A nanobody against RNA polymerase subunit sigma-24

The starting design is a 117-residue nanobody (VHH) that sits against a mostly helical surface of RNA polymerase subunit sigma-24 from Bacillales, using all three CDR loops and part of its framework. The structures described here, and every gain, loss or tie, are computational estimates rather than measurements.

Target sequence, possibly a single domain of the protein: MTRLEKFIYDHGDELLRLAYTYVKNKQAAEDIVQDVLLKAFEKQSLFREEATYRTYLYRMTINRSYDYLRSWHYKNTTMGEKIQHLFGRSTEQDIVTKSENRLLAQAVLSLPLKYREVIVLTYYLDYSSEEIGMLLNCSSATVRTRLARGRKKLKLVLKEDGFDGTIENGY

Starting design: QWQLVESGGGLVQAGGSLRLSCTASGFTVSSIMTGWYRQTAGNEREWVAFIVSTGNTYYADSVKGRFTISRDNAKNTVYLQMNSLKPEDTAVYYCAASRYSPFRFSWGQGTPVTVSS

The predicted pose of the binder on its target:
Amino acid sequence: MTRLEKFIYDHGDELLRLAYTYVKNKQAAEDIVQDVLLKAFEKQSLFREEATYRTYLYRMTINRSYDYLRSWHYKNTTMGEKIQHLFGRSTEQDIVTKSENRLLAQAVLSLPLKYREVIVLTYYLDYSSEEIGMLLNCSSATVRTRLARGRKKLKLVLKEDGFDGTIENGY
Amino acid sequence: QWQLVESGGGLVQAGGSLRLSCTASGFTVSSIMTGWYRQTAGNEREWVAFIVSTGNTYYADSVKGRFTISRDNAKNTVYLQMNSLKPEDTAVYYCAASRYSPFRFSWGQGTPVTVSS
């Protein structure tokens, strides 16, 4: 496996999920991650620490996702008119589990961006509020406030959709 | 089945130019990342250049300013224009395409390039 192949294998899926959180379009998320991975690989010799390098990847992915959203805003094309077949199925048991995970994922994606991004970074990517603040250029207190508000909105959306919410919240 | 077929390699004098071609089948070059790696004897393959679905291009530092990657969507073909060639560019050049799900490469068979001093 080449160095670039291993890099894409190690980071590609995680970055794809992050980009998708923002753009809600599979092709756009793939394009963003592709550009990020290649740009990051070009600069890999500038980083000695893997943790610093990983933070660089995530920041670039977030920034490129926001750039896409700004660009998409001017093109008068709605994502809502396109069918999104991003949630696959595997087996009967996986189909039942995937349907519940799909409802949860759809509920998260239905939230305003400022709430869904902190939820995804916290609960699916295991970032602390301090780390998220560094990624988003805001205070950790702002992150915690958005997370608390986001959890409440998510709980309401899941309750209205009939999903038995087992999402842990400390408050 | 994804296939990548390289052509255009050969022997060239230092300072010269070559154009490599990579024709794809089983997928559309404009929908994924496609590009070039090279391998010298006894070494791992190193990336050379890629073109991504948006049309953006990326180059290794060692070839920036000398090599240009491009694609022709109608021919489903990616090109590598290599100018100002150096003996250090002597290698087998491989076309590569990155799948997105799962993330992995498909490879061509390679085309040898020899740059004589």

Residues are numbered sequentially along each chain, not by an antibody scheme. In CDR1, Met33 lies against target Gln34 and Leu38. In CDR2, Ser53 and Asn56 hydrogen-bond to target Asp31 and Asp35 respectively, while Phe50 and Tyr58 both touch target Leu38. CDR3 places Tyr100 on target Glu30 and Gln34, and Phe103 and Phe105 around target Ile8. From the framework, Tyr37, Trp47 and Trp107 meet the target near its N-terminus. Each variant is made from, and compared with, the best design so far, called the reference.

The first edit is p.Phe105Lys, in CDR3, and the predicted outcome for binding is a decline. The phenylalanine ring rests on target Leu4, Glu5 and Ile8, whereas the lysine variant cannot be placed on the target with confidence. A charged, flexible side chain probably suits this partly hydrophobic patch poorly, even with a glutamate nearby. The starting design remains the reference.

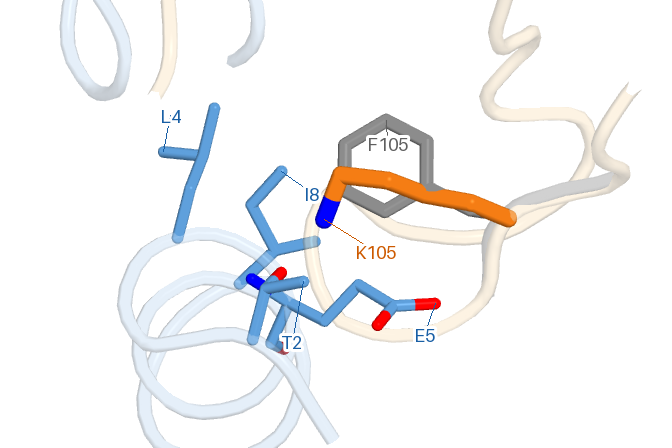
The p.Phe105Lys variant is laid onto the earlier design's pose, with the old side chain in gray, the new one in orange, and target Thr2, Leu4, Glu5 and Ile8 in blue. Dashes in these pictures mark polar contacts in a single prediction; the discussion ignores those that don't recur across predictions.

Set against the reference, p.Ser98Leu in CDR3 is predicted to outperform it. Serine only grazes target Ile8, while the larger, nonpolar leucine settles against it, a hydrophobic pairing that plausibly explains the gain. Binder Arg104 and Phe105 also come into contact with target Tyr9, the latter adding a backbone hydrogen bond, although binder Trp107 loses its bond to target Glu5. The edit is carried forward.

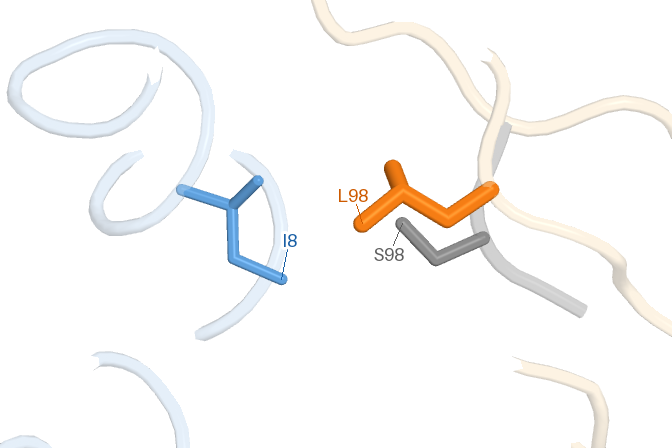
The p.Ser98Leu edit is shown beside target Ile8.

The thing to know about p.Ser53Thr, in CDR2, is that it weakens the modelled interaction. Serine hydrogen-bonds to target Asp31 and Gln34. Threonine keeps the Asp31 bond and a backbone bond to Gln34, but drops the other bond to Gln34, and binder Phe105 loses its hold on target Tyr9. The added methyl group may keep the hydroxyl from serving both partners. Ser53 stays.

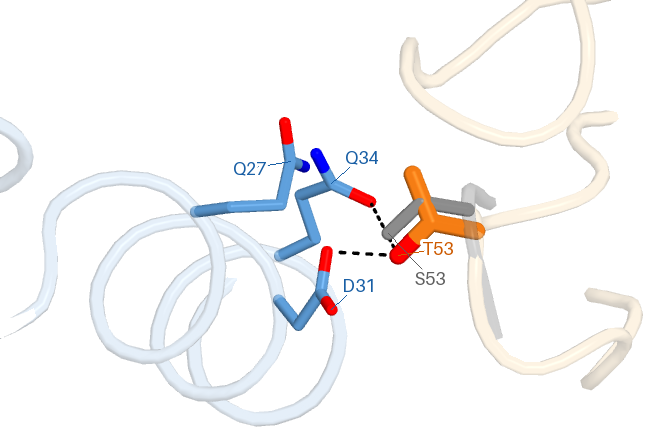
The p.Ser53Thr edit is shown with target Gln27, Asp31 and Gln34.

The p.Arg104Gln variant, altered in CDR3, is expected to be a stronger binder than the reference. Arginine leans on target Tyr9, which glutamine only brushes in this model, and binder Phe105 no longer packs against that tyrosine. The edit removes a positive charge, but the contacts do not explain the gain. This variant becomes the reference.

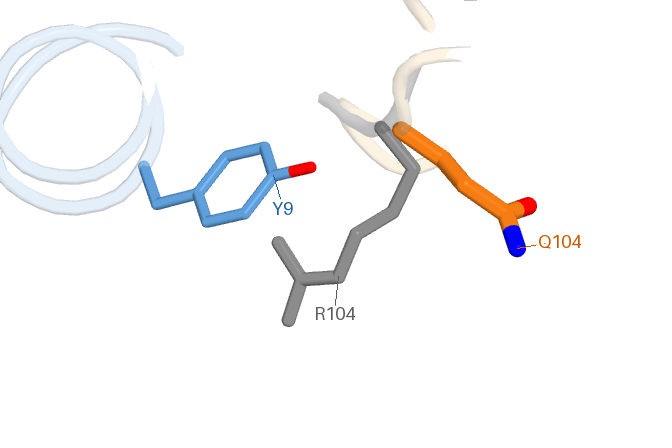
The p.Arg104Gln edit is shown next to target Tyr9.

Swap in p.Tyr100Phe and the nanobody ends up a stronger predicted binder. With its hydroxyl removed, this CDR3 ring gives up a hydrogen bond to target Gln34 but still lies against Glu30 and Gln34. The ring seems to be the useful part, since an interface hydrogen bond does not always repay the cost of taking a polar group out of water. Phe100 is kept.

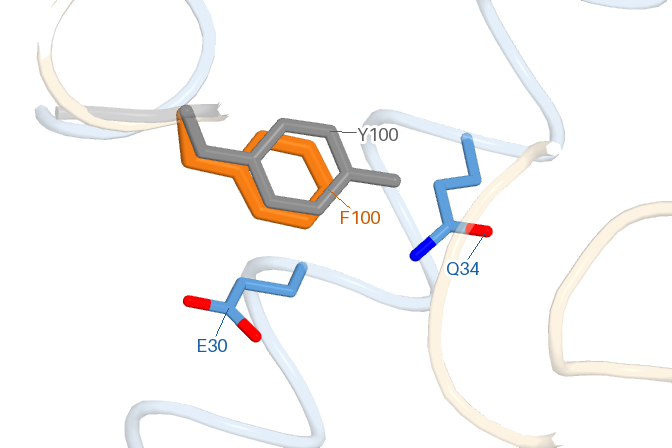
The p.Tyr100Phe edit is shown with target Glu30 and Gln34.

An edit is made in CDR2, p.Phe50His, and the computed outcome is a steep decline in binding. In the current reference Phe50 rests against target Phe41, and with histidine there the model finds no reliable placement for the binder. Histidine is also aromatic, but it is smaller and much more polar, which likely makes it a poor partner for this hydrophobic surface. The edit is dropped.

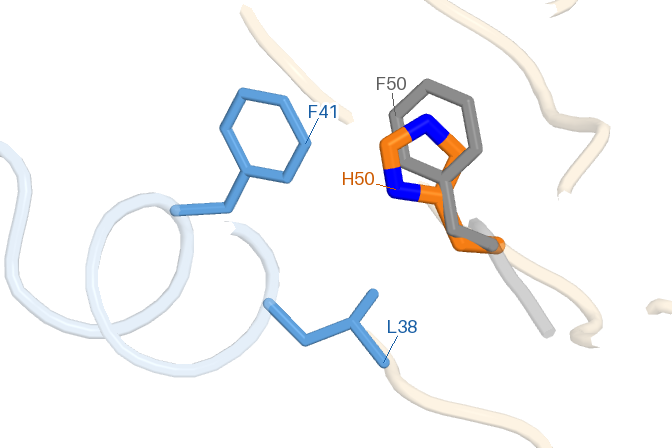
The p.Phe50His edit is shown near target Leu38 and Phe41.

In the predicted ranking, p.Tyr58Trp in CDR2 outperforms the reference. Tyrosine and tryptophan touch the same target residues, Leu38, Phe41 and Glu42, so no new partner accounts for the difference. The broader indole ring may simply cover this stretch of helix more fully. Trp58 joins the reference.

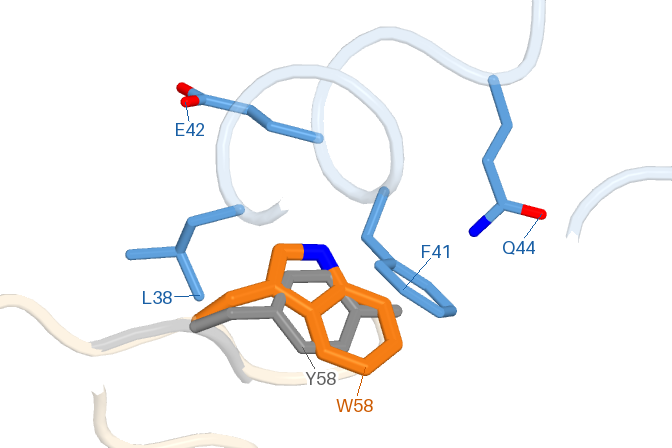
The p.Tyr58Trp edit is shown with target Leu38, Phe41, Glu42 and Gln44.

The main point about p.Phe100Ser, in CDR3, is that it greatly weakens the predicted interaction. Serine forms a hydrogen bond to target Glu30 but forfeits the ring's packing against Glu30 and Gln34. Elsewhere, binder Trp47 loses a hydrogen bond to target Glu5, and binder Gln104 and Phe105 lose contacts with target Tyr9. Together with the tyrosine comparison, this suggests that covering the nonpolar stems of these polar target side chains matters more here than bonding to their tips. Phe100 remains.

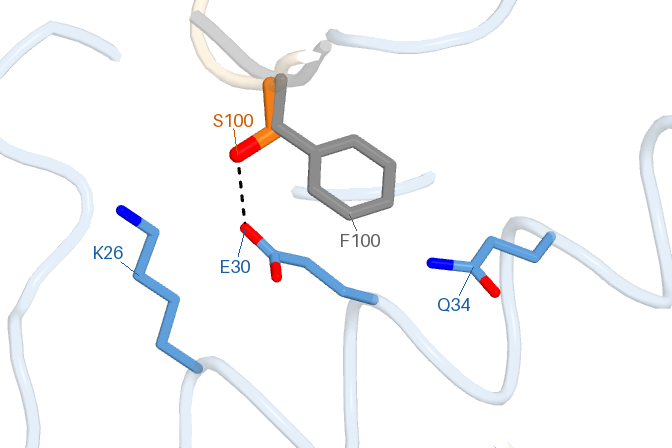
The p.Phe100Ser edit is shown with target Lys26, Glu30 and Gln34.

The p.Met33Phe variant, altered in CDR1, is modelled as a far weaker binder than the reference. Methionine reaches target Gln34, Leu37, Leu38 and Phe41 and makes a backbone hydrogen bond to Gln34. Phenylalanine picks up target Ile8 but loses Leu37, Phe41 and that bond. The whole binder shifts, and its Trp47 parts from target Glu5 as its Trp107 moves in. A rigid ring apparently cannot fit where the flexible methionine does, and the reference is unchanged.

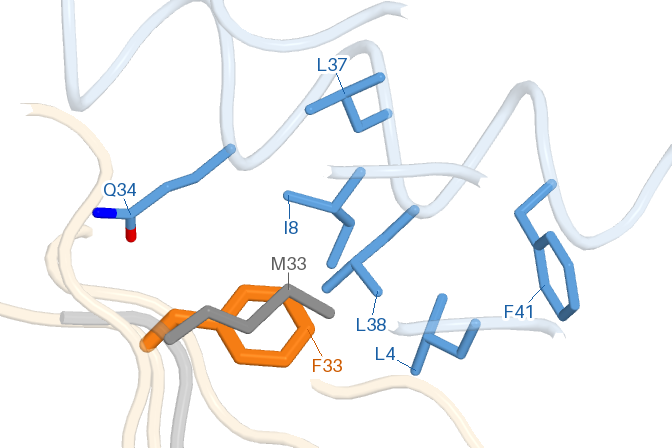
The p.Met33Phe edit is shown with target Leu4, Ile8, Gln34, Leu37, Leu38 and Phe41.

Put p.Phe50Leu into CDR2 and the design is predicted to bind about as well as the reference. Leucine keeps the contact with target Phe41 and adds Leu38, while binder Met33 stops packing against target Gln34 and Phe41, so gains and losses may cancel. Read alongside the histidine variant, this implies that the position needs hydrophobicity more than aromaticity. The reference keeps Phe50.

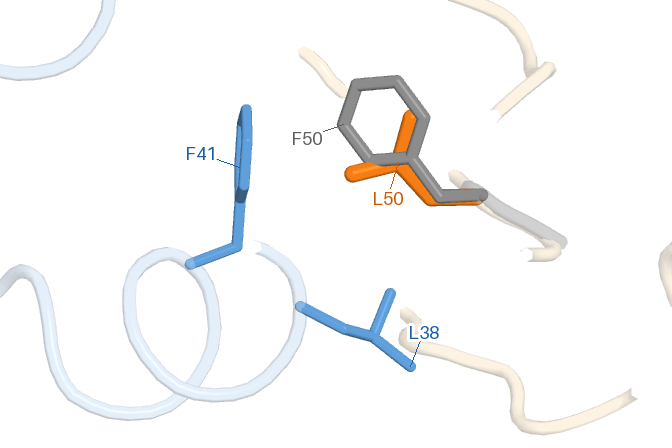
The p.Phe50Leu edit is shown near target Leu38 and Phe41.

With the CDR1 edit p.Met33Tyr, the expected outcome for binding is a large decline. Methionine nestles among target Gln34, Leu37, Leu38 and Phe41, but the tyrosine variant yields no trustworthy arrangement from which to read new contacts. Both aromatic replacements fare badly, which points to the ring's bulk and shape more than to the hydroxyl. Met33 is retained.

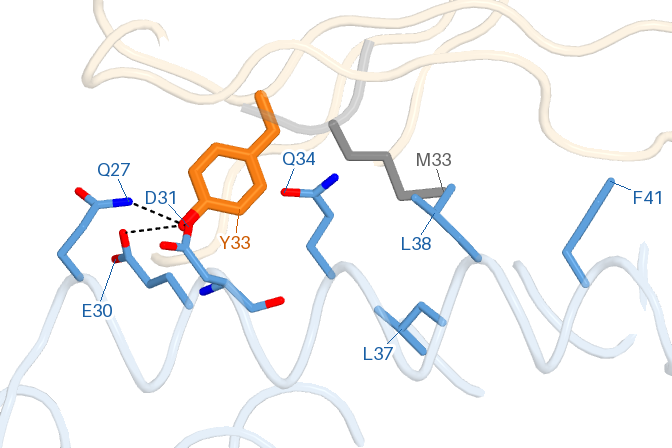
The p.Met33Tyr edit is shown with target residues including Gln34, Leu37, Leu38 and Phe41.

Compared with the reference, p.Phe103Ile in CDR3 falls far short in computed binding. Phenylalanine spans target Ile8, Gly12, Asp13, Leu16, Val33 and Leu37, while isoleucine reaches only Ile8, Gly12 and Asp13. Binder Phe100 picks up target Leu16, but binder Met33 loses target Phe41, and binder Arg45 and Trp47 lose their salt bridge and hydrogen bond to target Glu5. Having no side chain, target Gly12 probably leaves a hollow that a flat ring fills better than a short, branched group. The edit is not kept.

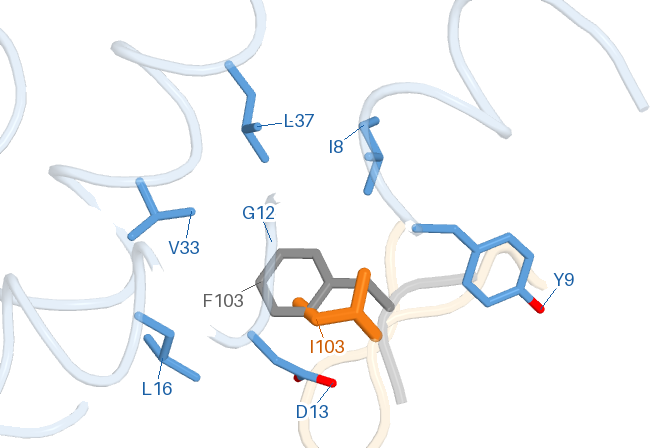
The p.Phe103Ile edit is shown with target Ile8, Tyr9, Gly12, Asp13, Leu16, Val33 and Leu37.

What p.Thr54Lys does, in CDR2, is weaken the modelled interaction. Threonine sits against target Asp31 and Asp35 and hydrogen-bonds to the latter. Lysine touches only Asp31 and forms no salt bridge, despite its complementary charge. Binder Asn56 also loses its bond to target Asp35, and binder Leu98 and Phe103 slip off target Ile8 and Asp13 respectively. A short, well-placed hydroxyl appears to suit this acidic patch better than a long, mobile cation. Thr54 stays.

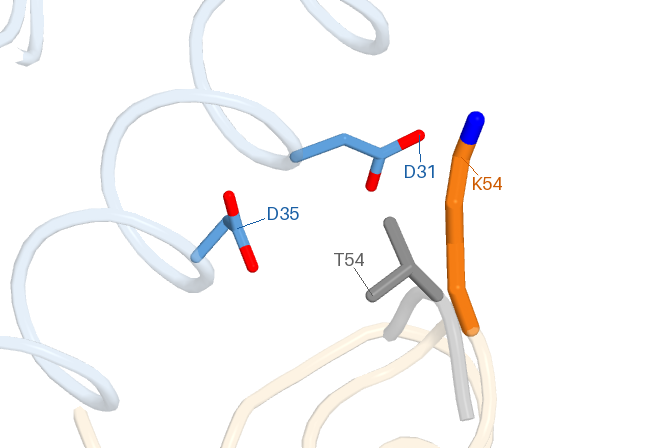
The p.Thr54Lys edit is shown beside target Asp31 and Asp35.

The p.Trp58Phe variant, altered in CDR2, is predicted to be a weaker binder than the reference. The smaller ring still meets target Leu38, Phe41 and Glu42, though binder Gln104 loses contact with target Tyr9. Tryptophan ranks above both tyrosine and phenylalanine with the same partners, which is consistent with ring area mattering here. Trp58 is retained.

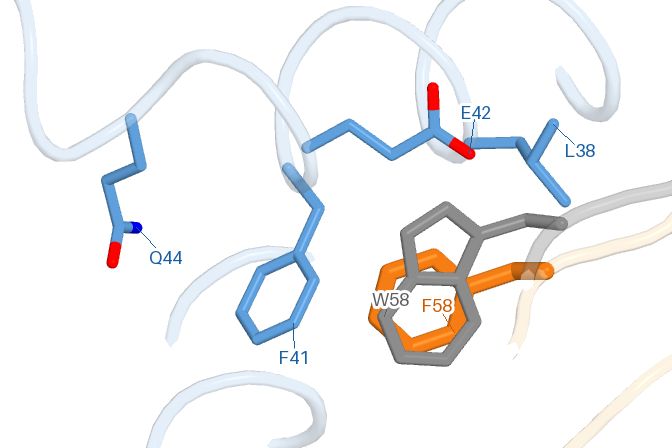
The p.Trp58Phe edit is shown with target Leu38, Phe41, Glu42 and Gln44.

Swap p.Asn56Ile into CDR2 and the nanobody ends up a far weaker binder in the prediction. Asparagine's hydrogen bond to target Asp35 gives way to a nonpolar contact with Leu38. Binder Thr54 also stops packing against target Asp31 and Asp35, and binder Phe103 loses target Asp13. The asparagine likely helps seat the loop on the aspartates, a role that isoleucine's side chain cannot fill. Asn56 remains.

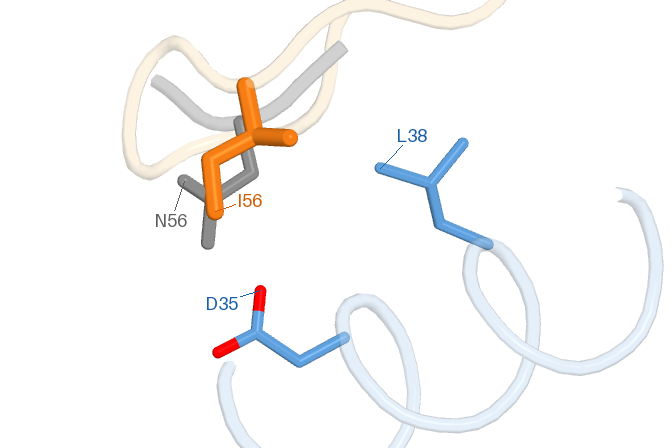
The p.Asn56Ile edit is shown with target Asp35 and Leu38.

The best design overall combines p.Tyr58Trp, p.Ser98Leu, p.Tyr100Phe and p.Arg104Gln. It ranks far above the starting design in predicted binding, and its interface is modelled with confidence.

Final design: QWQLVESGGGLVQAGGSLRLSCTASGFTVSSIMTGWYRQTAGNEREWVAFIVSTGNTWYADSVKGRFTISRDNAKNTVYLQMNSLKPEDTAVYYCAALRFSPFQFSWGQGTPVTVSS

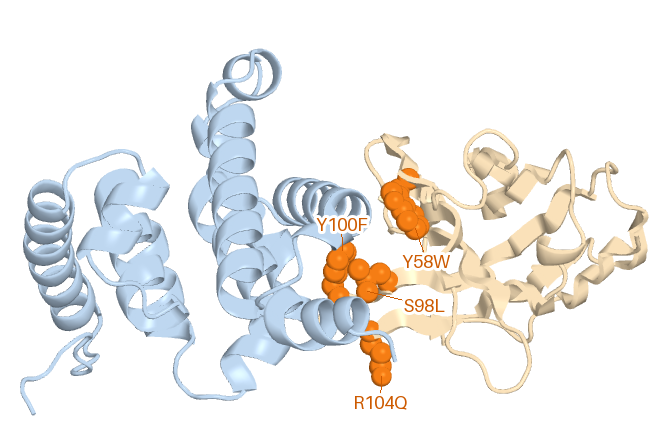
The whole final complex is shown with the target in pale blue, the binder in pale orange, and the side chains that differ from the start as orange spheres.

Against this target, the predictions favor closely fitted hydrophobic side chains beside a compact polar patch. The surface around target Leu37, Leu38 and Phe41 is best served by a flexible methionine at binder position 33, phenylalanine or leucine at 50, and a broad tryptophan at 58. In CDR3, the models prefer leucine at 98 against target Ile8, and phenylalanine at 100, 103 and 105, respectively covering target Glu30 and Gln34, bridging from target Gly12 to Val33 and Leu37, and meeting target Tyr9. Glutamine is favored over arginine at 104, for reasons the contacts leave open. Opposite target Asp31, Gln34 and Asp35, the preference is for the binder's short hydrogen-bonding Ser53, Thr54 and Asn56.

The edits to avoid most, judging by their predicted cost, are phenylalanine or tyrosine at binder position 33, histidine at 50, isoleucine at 56, and loss of the ring at 100 or 103. Lesser penalties come with threonine at 53, a smaller ring at 58, and lysine at 54 or 105, where a nearby acidic target residue is not enough to make a positive charge pay off.